# A nanobody against the rhodanese domain of a yeast phosphatase

A proline, its ring locked onto the backbone, sits in a loop between helices on the rhodanese domain of tyrosine-protein phosphatase 2 from Schizosaccharomyces pombe. The surface around it is the site for this nanobody (VHH). Nothing here has been tested at the bench: the structures and all effects on binding are a model's predictions.

Target sequence: TESVSWIIDLRLHSKYAVSHIKNAINVSLPTALLRRPSFDIGKVFACIKCNVKVSLDEINAIFLYDSSMAGMNRIYDLVQKFRRGGYSKKIYLLSNGFEAFASSHPDAIV

Starting nanobody: DVQLVESGGGLVQPGGSLRLSCAASESNFGYYYYAWYRQGPGEQRELVAVILPGGVTDYADSVKGRFTISRDNAKNMVYLLMSNLRPEDTAVYYCNRESTDPWGQGTQVTVSS

A model of the two together, with the target as the first chain:
Amino acid sequence: TESVSWIIDLRLHSKYAVSHIKNAINVSLPTALLRRPSFDIGKVFACIKCNVKVSLDEINAIFLYDSSMAGMNRIYDLVQKFRRGGYSKKIYLLSNGFEAFASSHPDAIV
Amino acid sequence: DVQLVESGGGLVQPGGSLRLSCAASESNFGYYYYAWYRQGPGEQRELVAVILPGGVTDYADSVKGRFTISRDNAKNMVYLLMSNLRPEDTAVYYCNRESTDPWGQGTQVTVSS
Repeated sequence: TESVSWIIDLRLHSKYAVSHIKNAINVSLPTALLRRPSFDIGKVFACIKCNVKVSLDEINAIFLYDSSMAGMNRIYDLVQKFRRGGYSKKIYLLSNGFEAFASSHPDAIV
Repeated sequence: DVQLVESGGGLVQPGGSLRLSCAASESNFGYYYYAWYRQGPGEQRELVAVILPGGVTDYADSVKGRFTISRDNAKNMVYLLMSNLRPEDTAVYYCNRESTDPWGQGTQVTVSS
């Protein structure tokens, strides 16, 4: 099977470096940039040092998370960038944030 | 912990140029985004330019086309090249990592005829 999903961690890199969901990609950006329409999804992913050779069309699902529910505005801003960039498949939100997920699923954390 | 040291400020005439430097004392420099901020007399601190780990940049509208942010990952340096300076660019300029503490002392840029 060739099912590919992305897990995107919107927290500061300093928090990601301490621990994160296994296989998560860190996308740490100023809130002001996330709100700018001209800062599109292509620019978001240009900063990811990633060997992924998969186009956005090949990603079956995207999971987004921040530190807590307080980060939901930032999550919604990123969702809009995916949709404007043509991503039409499912986007899942970890609305309770990293700490709640890590407490419930310690085996999924690195 | 990161230590940020800004330099390169000074007094310059309108239309002039300056290059600001920011030295960051840390490992993993290449994984962080950095930004230049400025704060004029009696004003709030303003984001001027940002550079992401992959080299993507963005600028405040007030400086677009005149300022260029860059980074040297081998030397742990961030730069701001300021051209065609105007009196309204007068401020203390700060380099910062990911909009968090610590902040450096900043470097004063004064544009006056």

Numbering is sequential along each chain, with no antibody scheme applied. Every swap is in the binder, and each trial is compared with the reference, the best design up to that point.

## Around the target's proline

Q: Binder Tyr33, in CDR1, lies against target Ser28, Leu29 and Pro30. What does p.Tyr33Gln do?

A: The design ranks far lower, and no reliable bound arrangement emerges. Glutamine is polar and flexible, so it probably cannot replace the flat face that an aromatic ring offers to proline and leucine.

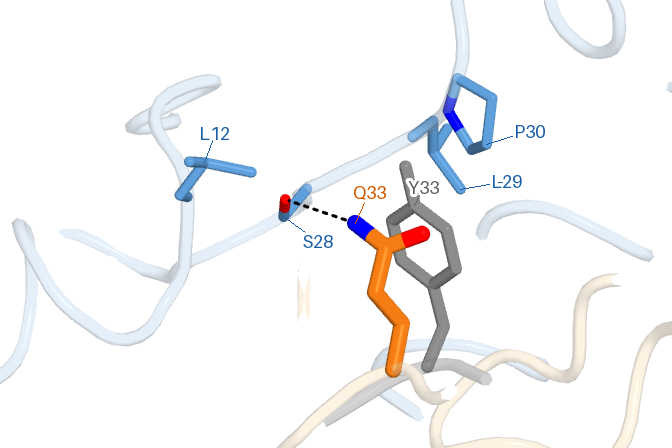
The swap p.Tyr33Gln near target Ser28, Leu29 and Pro30, with the old side chain gray, the new one orange and target residues blue. Here and below, any dashes link polar atoms that lie close in one sampled model; the text follows the consensus of the predictions, so the two can differ.

Q: Binder Asp58, in CDR2, touches target Leu33 and forms a salt bridge with target Arg36. What if p.Asp58Tyr accompanies p.Tyr33Met, at the ring beside target Pro30?

A: This pair ranks far lower, again without a dependable placement. An aromatic ring at 33 and a charge pair at 58 vanish together, and either loss could be responsible.

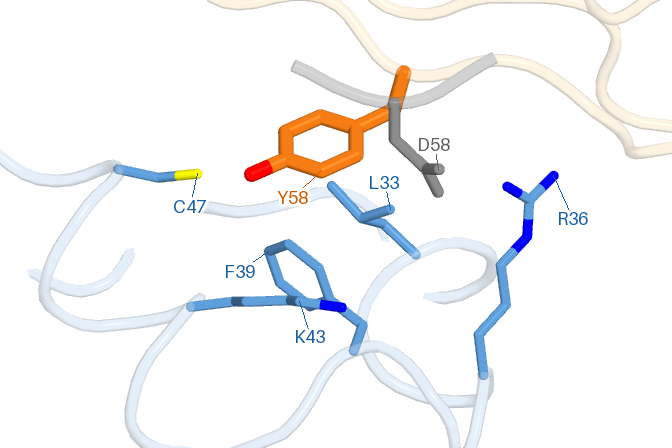
The swap p.Asp58Tyr with target Leu33, Arg36, Phe39, Lys43 and Cys47.

## The two flanks of the site

Q: Binder Thr100, in CDR3, rests on target Leu12. How does p.Thr100Glu fare?

A: It ranks higher and becomes the reference. Glu100 keeps the Leu12 contact and adds a hydrogen bond to target Ser14, although binder Glu98 lets go of Leu12. The longer side chain plausibly carries an acceptor within reach of the serine hydroxyl.

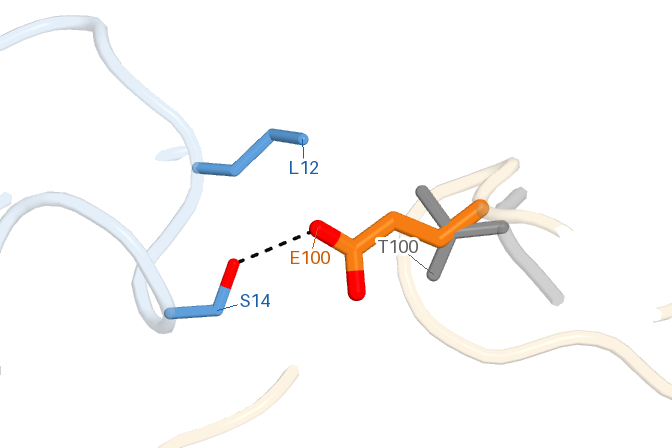
The swap p.Thr100Glu beside target Leu12 and Ser14.

Q: In CDR2, binder Pro53 grazes target Cys50, while binder Gly55 has no lasting contact. What comes of p.Pro53Val with p.Gly55Asp?

A: The design ranks higher, and both swaps are kept. Val53 only brushes target Cys47, Asp55 finds no steady partner, and binder Val56 picks up a contact with target Ala46. These modest changes explain little, though replacing a proline and a glycine may reshape the loop.

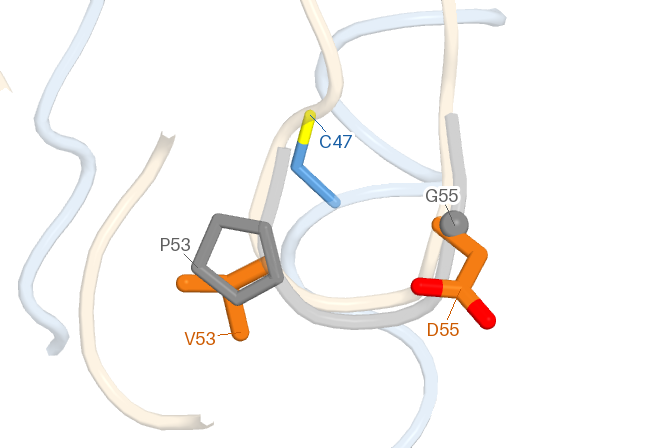
The swaps p.Pro53Val and p.Gly55Asp near target Cys47.

Q: Binder Tyr31 leans on target His13, and binder Glu98 hydrogen-bonds to that histidine's backbone and to target Ser28. What about p.Tyr31Lys with p.Glu98Met?

A: Together they rank far lower, leaving the binder's position uncertain. Methionine cannot reproduce the carboxylate's hydrogen bonds, a likely cost, but the new lysine may contribute too.

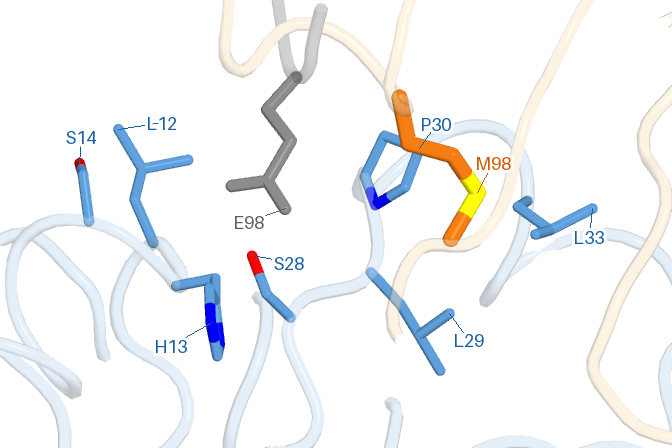
The swap p.Glu98Met amid target Leu12, His13, Ser14 and Ser28.

## The nonpolar centre and its neighbours

Q: Binder Val50, in CDR2, meets target Pro30 and Leu33. What happens when p.Val50Tyr joins p.Tyr31Asn, at the tyrosine on target His13?

A: The pair ranks higher and forms the new reference. Asn31 still touches His13, Tyr50 covers Pro30 and Leu33, and binder Leu52 shifts from target Leu29 to Pro30. A broad ring may fill this nonpolar patch better than valine, though neither swap can take sole credit.

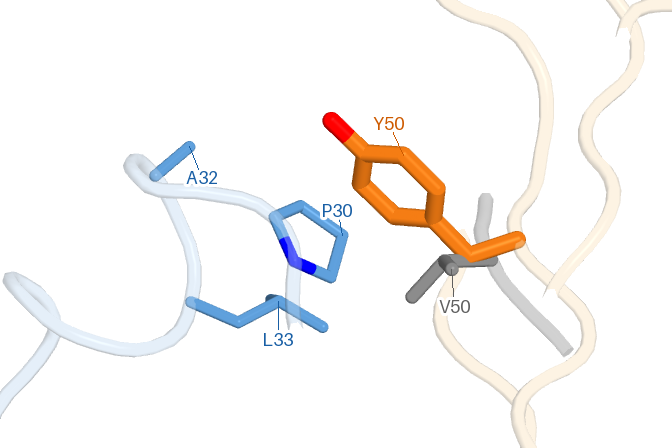
The swap p.Val50Tyr by target Pro30, Ala32 and Leu33.

Q: Binder Val53 now lies against target Cys47 and Lys49, and binder Tyr33 still covers target Ser28 to Pro30. How do p.Tyr33Phe and p.Val53Ile compare?

A: They rank lower. Both new residues keep the same partners, and binder Glu98 regains target Leu12, so the contacts offer no clear explanation. The missing hydroxyl or the extra bulk at 53 could matter.

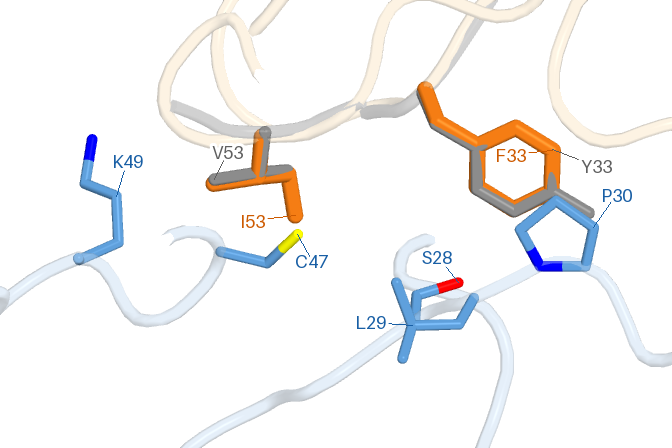
The swaps p.Tyr33Phe and p.Val53Ile with target Ser28, Leu29, Pro30, Cys47 and Lys49.

Q: Binder Tyr32 sits on target His13 and Ser14, while binder Glu98 bonds to target His13 and Ser28. What follows from p.Tyr32Ser plus p.Glu98His?

A: The result ranks far lower, and the model cannot settle on a complex. Serine leaves most of the ring's space empty, and histidine is a poor mimic of a carboxylate, so this flank probably loses two supports at once.

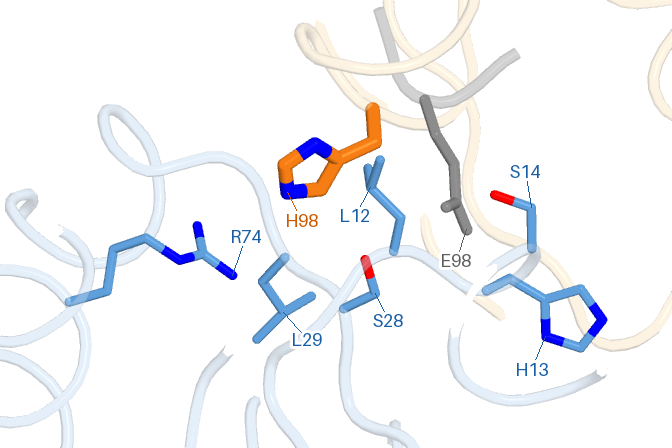
The swap p.Glu98His near target Leu12, His13, Ser14 and Ser28.

Q: Binder Val56 contacts target Ala46 and Cys47. What if p.Val56Leu is paired with p.Tyr33Phe, at the ring over target Ser28 to Pro30?

A: This design ranks far lower. Phe33 adds target Leu12 to its partners, and Leu56 adds target Phe39 and Lys43, so more contact need not mean a better fit. Both designs with Phe33 lose ground, hinting that the hydroxyl matters, but each carries a second swap.

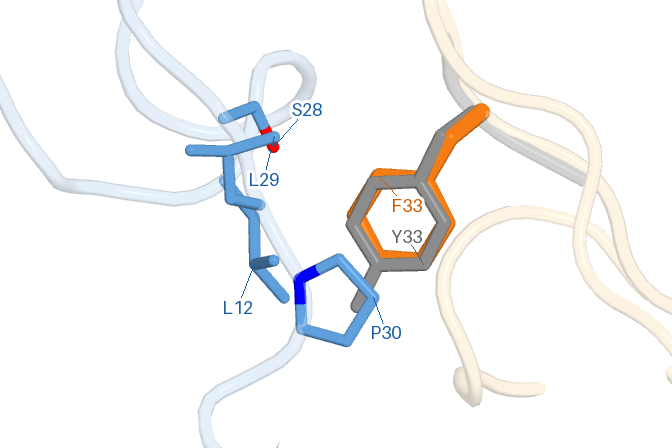
The swap p.Tyr33Phe beside target Leu12, Ser28, Leu29 and Pro30.

Q: Binder Leu52 nestles among target Pro30, Leu33, Phe39 and Cys47. What is the effect of p.Leu52Val alone?

A: The variant ranks far lower. Val52 touches target Leu29, Pro30 and Leu33 but misses Phe39 and Cys47. Nearby, binder Tyr50 loses Leu33, and binder Lys64 comes close to the similarly charged target Arg36. Valine seems too short to span the hydrophobic patch, unsettling its neighbours.

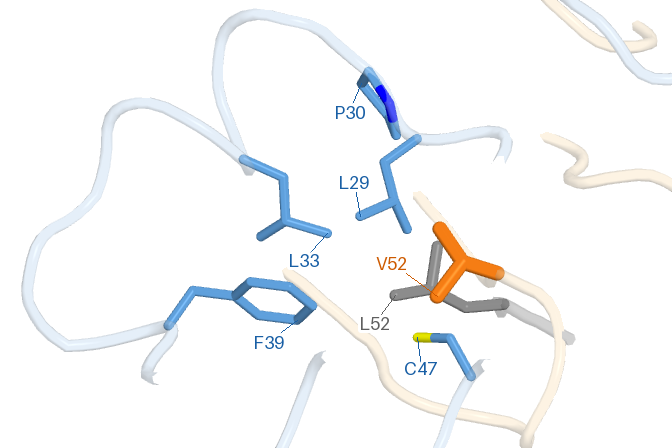
The swap p.Leu52Val among target Leu29, Pro30, Leu33, Phe39 and Cys47.

Q: Binder Tyr50 covers target Pro30 and Leu33, and binder Glu100 touches target Leu12 and bonds to target Ser14. Where do p.Tyr50Val and p.Glu100Ser leave the design?

A: It ranks far lower. Val50 keeps both partners, but binder Leu52 slips from Pro30 back to target Leu29. Ser100 loses the hydrogen bond and hardly reaches Leu12. Both smaller side chains may cost something, in unknown shares.

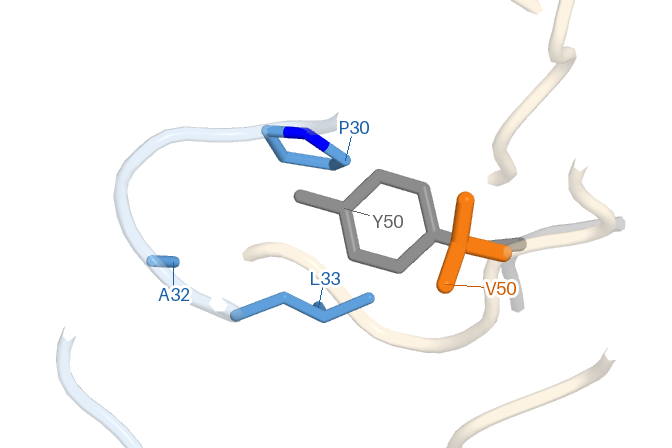
The swap p.Tyr50Val by target Pro30, Ala32 and Leu33.

## Between the target's His13 and Lys49

Q: Binder Gly30, in CDR1, skims target Lys49, and binder Tyr32 rests on target His13 and Ser14. How does p.Gly30Asn with p.Tyr32Leu turn out?

A: The combination ranks far lower. The backbone of Asn30 hydrogen-bonds to Lys49, as does binder Asn31, yet Leu32 holds only His13. The new bonds apparently fail to offset the loss of the ring or of glycine's backbone freedom.

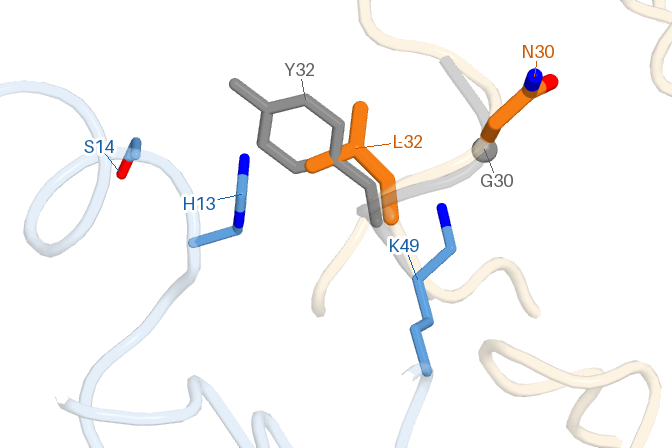
The swaps p.Tyr32Leu and p.Gly30Asn with target His13, Ser14 and Lys49.

Q: With binder Gly30 just reaching target Lys49, and binder Glu100 engaging target Leu12 and Ser14, what do p.Gly30Lys and p.Glu100Asn bring?

A: They rank lower. Lys30 puts a positive charge near Lys49, while Asn100 keeps Leu12 but drops the bond to Ser14. Repulsion and the shorter reach are both plausible causes.

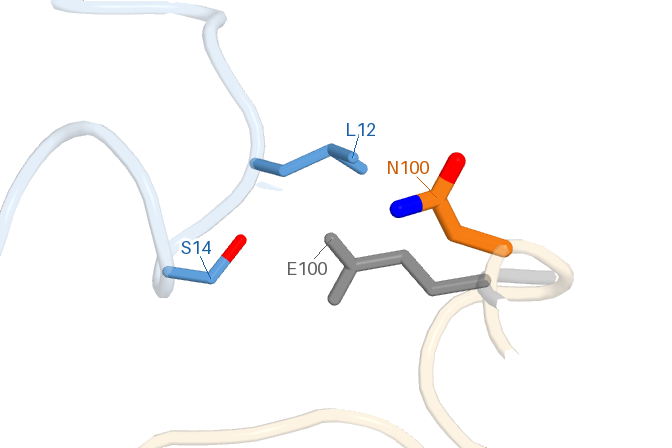
The swap p.Glu100Asn beside target Leu12 and Ser14.

Q: Binder Asn31 touches target His13, and binder Val53 meets target Cys47 and Lys49. What about p.Asn31Leu with p.Val53Pro?

A: The design ranks far lower. Leu31 stays on His13, but the restored proline only grazes target Ala46 and Cys47 and loses Lys49. Thinner packing at 53 may be responsible, as may a greasy leucine in a polar spot.

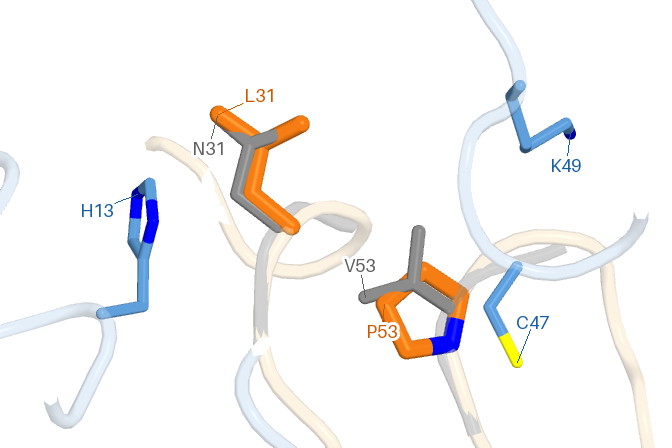
The swaps p.Val53Pro and p.Asn31Leu near target His13, Cys47 and Lys49.

Q: Binder Arg97, in CDR3, brushes target Ser14, which binder Tyr32 contacts along with target His13. How do p.Tyr32Phe and p.Arg97His do?

A: These swaps rank far lower. Phe32 retains both partners, and His97 has no lasting one. So small a change in contacts does not account for the drop; the hydroxyl or the arginine might help shape the binder's own loops.

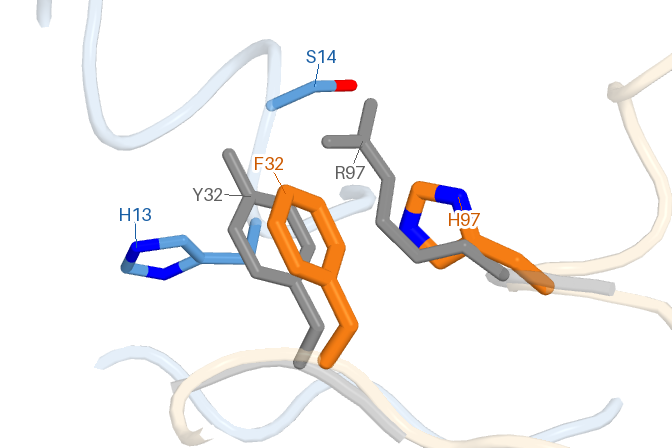
The swaps p.Tyr32Phe and p.Arg97His by target His13 and Ser14.

Q: Suppose p.Asn31Leu, at the target His13 contact, comes with p.Val53Ala, at the valine on target Cys47 and Lys49. What then?

A: This version also ranks far lower. Leu31 keeps His13, while Ala53 scarcely reaches target Ala46 and Cys47. Alanine, like proline, seems to underfill the space, but both designs share Leu31, so the blame stays open.

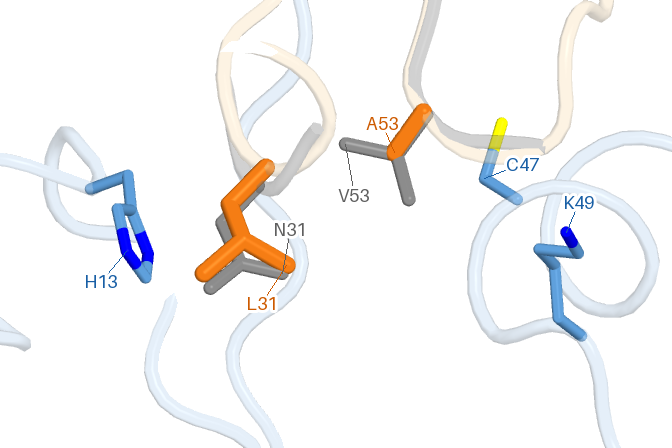
The swaps p.Val53Ala and p.Asn31Leu near target His13, Cys47 and Lys49.

## The charged rim

Q: Binder Leu52 spans target Pro30, Leu33, Phe39 and Cys47, and binder Asp58 touches Leu33 and pairs with target Arg36. What results from p.Leu52Ile with p.Asp58Gln?

A: The pair ranks far lower. Ile52 trades Pro30 and Leu33 for target Leu29. Gln58 keeps Leu33 but offers Arg36 a neutral hydrogen bond in place of the salt bridge, and binder Lys64 approaches that arginine. Altered branching and lost charge could each weaken predicted binding.

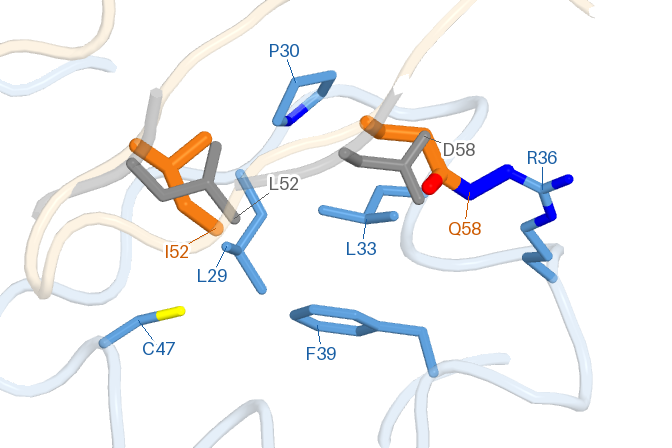
The swaps p.Leu52Ile and p.Asp58Gln among target Leu29, Pro30, Leu33, Arg36, Phe39 and Cys47.

Q: Binder Val53 lies on target Cys47 and Lys49, and binder Asp58 on target Leu33 and Arg36. How does p.Val53Leu fare alongside p.Asp58Glu?

A: The design ranks about level, so the reference stays. Leu53 keeps only Cys47. Glu58 touches Leu33 and target Phe39 and forms salt bridges with both Arg36 and target Lys43. Gain and loss may cancel, or both swaps may simply be tolerated.

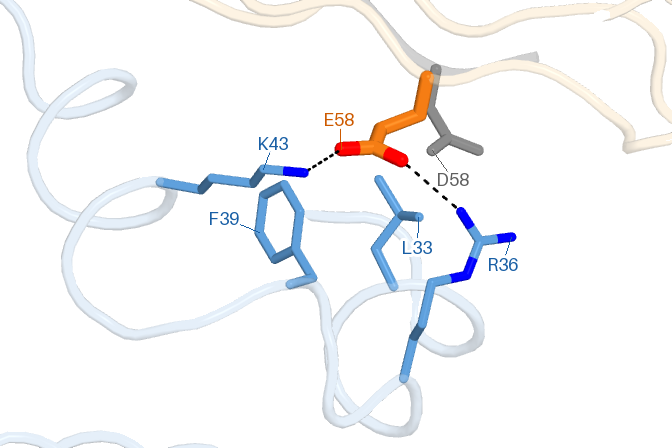
The swap p.Asp58Glu with target Leu33, Arg36, Phe39 and Lys43.

Q: Binder Asn31 rests against target His13. What does p.Asn31Asp do by itself?

A: Its rank is essentially unchanged, and it is not adopted. Asp31 keeps His13 and adds a salt bridge to target Lys49. An exposed charge pair may earn little more than it costs to strip away the surrounding water.

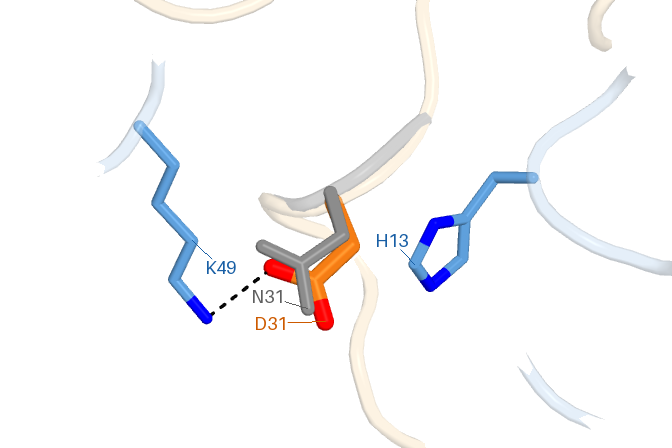
The swap p.Asn31Asp with target His13 and Lys49.

## The interface as a whole

The best design carries p.Tyr31Asn, p.Val50Tyr, p.Pro53Val, p.Gly55Asp and p.Thr100Glu. It ranks far higher than the starting nanobody, and its interface is predicted with confidence.

Best design: DVQLVESGGGLVQPGGSLRLSCAASESNFGNYYYAWYRQGPGEQRELVAYILVGDVTDYADSVKGRFTISRDNAKNMVYLLMSNLRPEDTAVYYCNRESEDPWGQGTQVTVSS

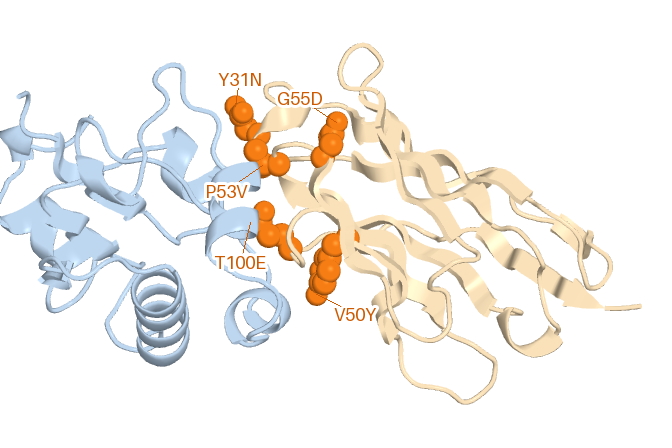
The whole final complex, with the target pale blue, the binder pale orange and side chains that differ from the start as orange spheres.

At the centre, the predictions favor tyrosines at binder positions 33 and 50 around target Pro30, with leucine at 52 reaching target Leu33, Phe39 and Cys47. Valines at binder 53 and 56 suit the edge around Cys47. On one flank, they favor binder Tyr32 against target His13 and Ser14, binder Glu98 bonding to His13 and target Ser28, and binder Glu100 reaching Ser14. On the other, they favor an acid at binder 58 facing target Arg36. Binder position 31 accepts asparagine or aspartate.

The clearest things to avoid, each tried alone, are glutamine at binder 33 and a shorter side chain at 52. Paired swaps also argue against removing the acids at binder 58, 98 or 100, replacing Tyr32, shrinking Val53, or placing a positive charge near target Lys49. Extra salt bridges at the rim bring no clear predicted gain.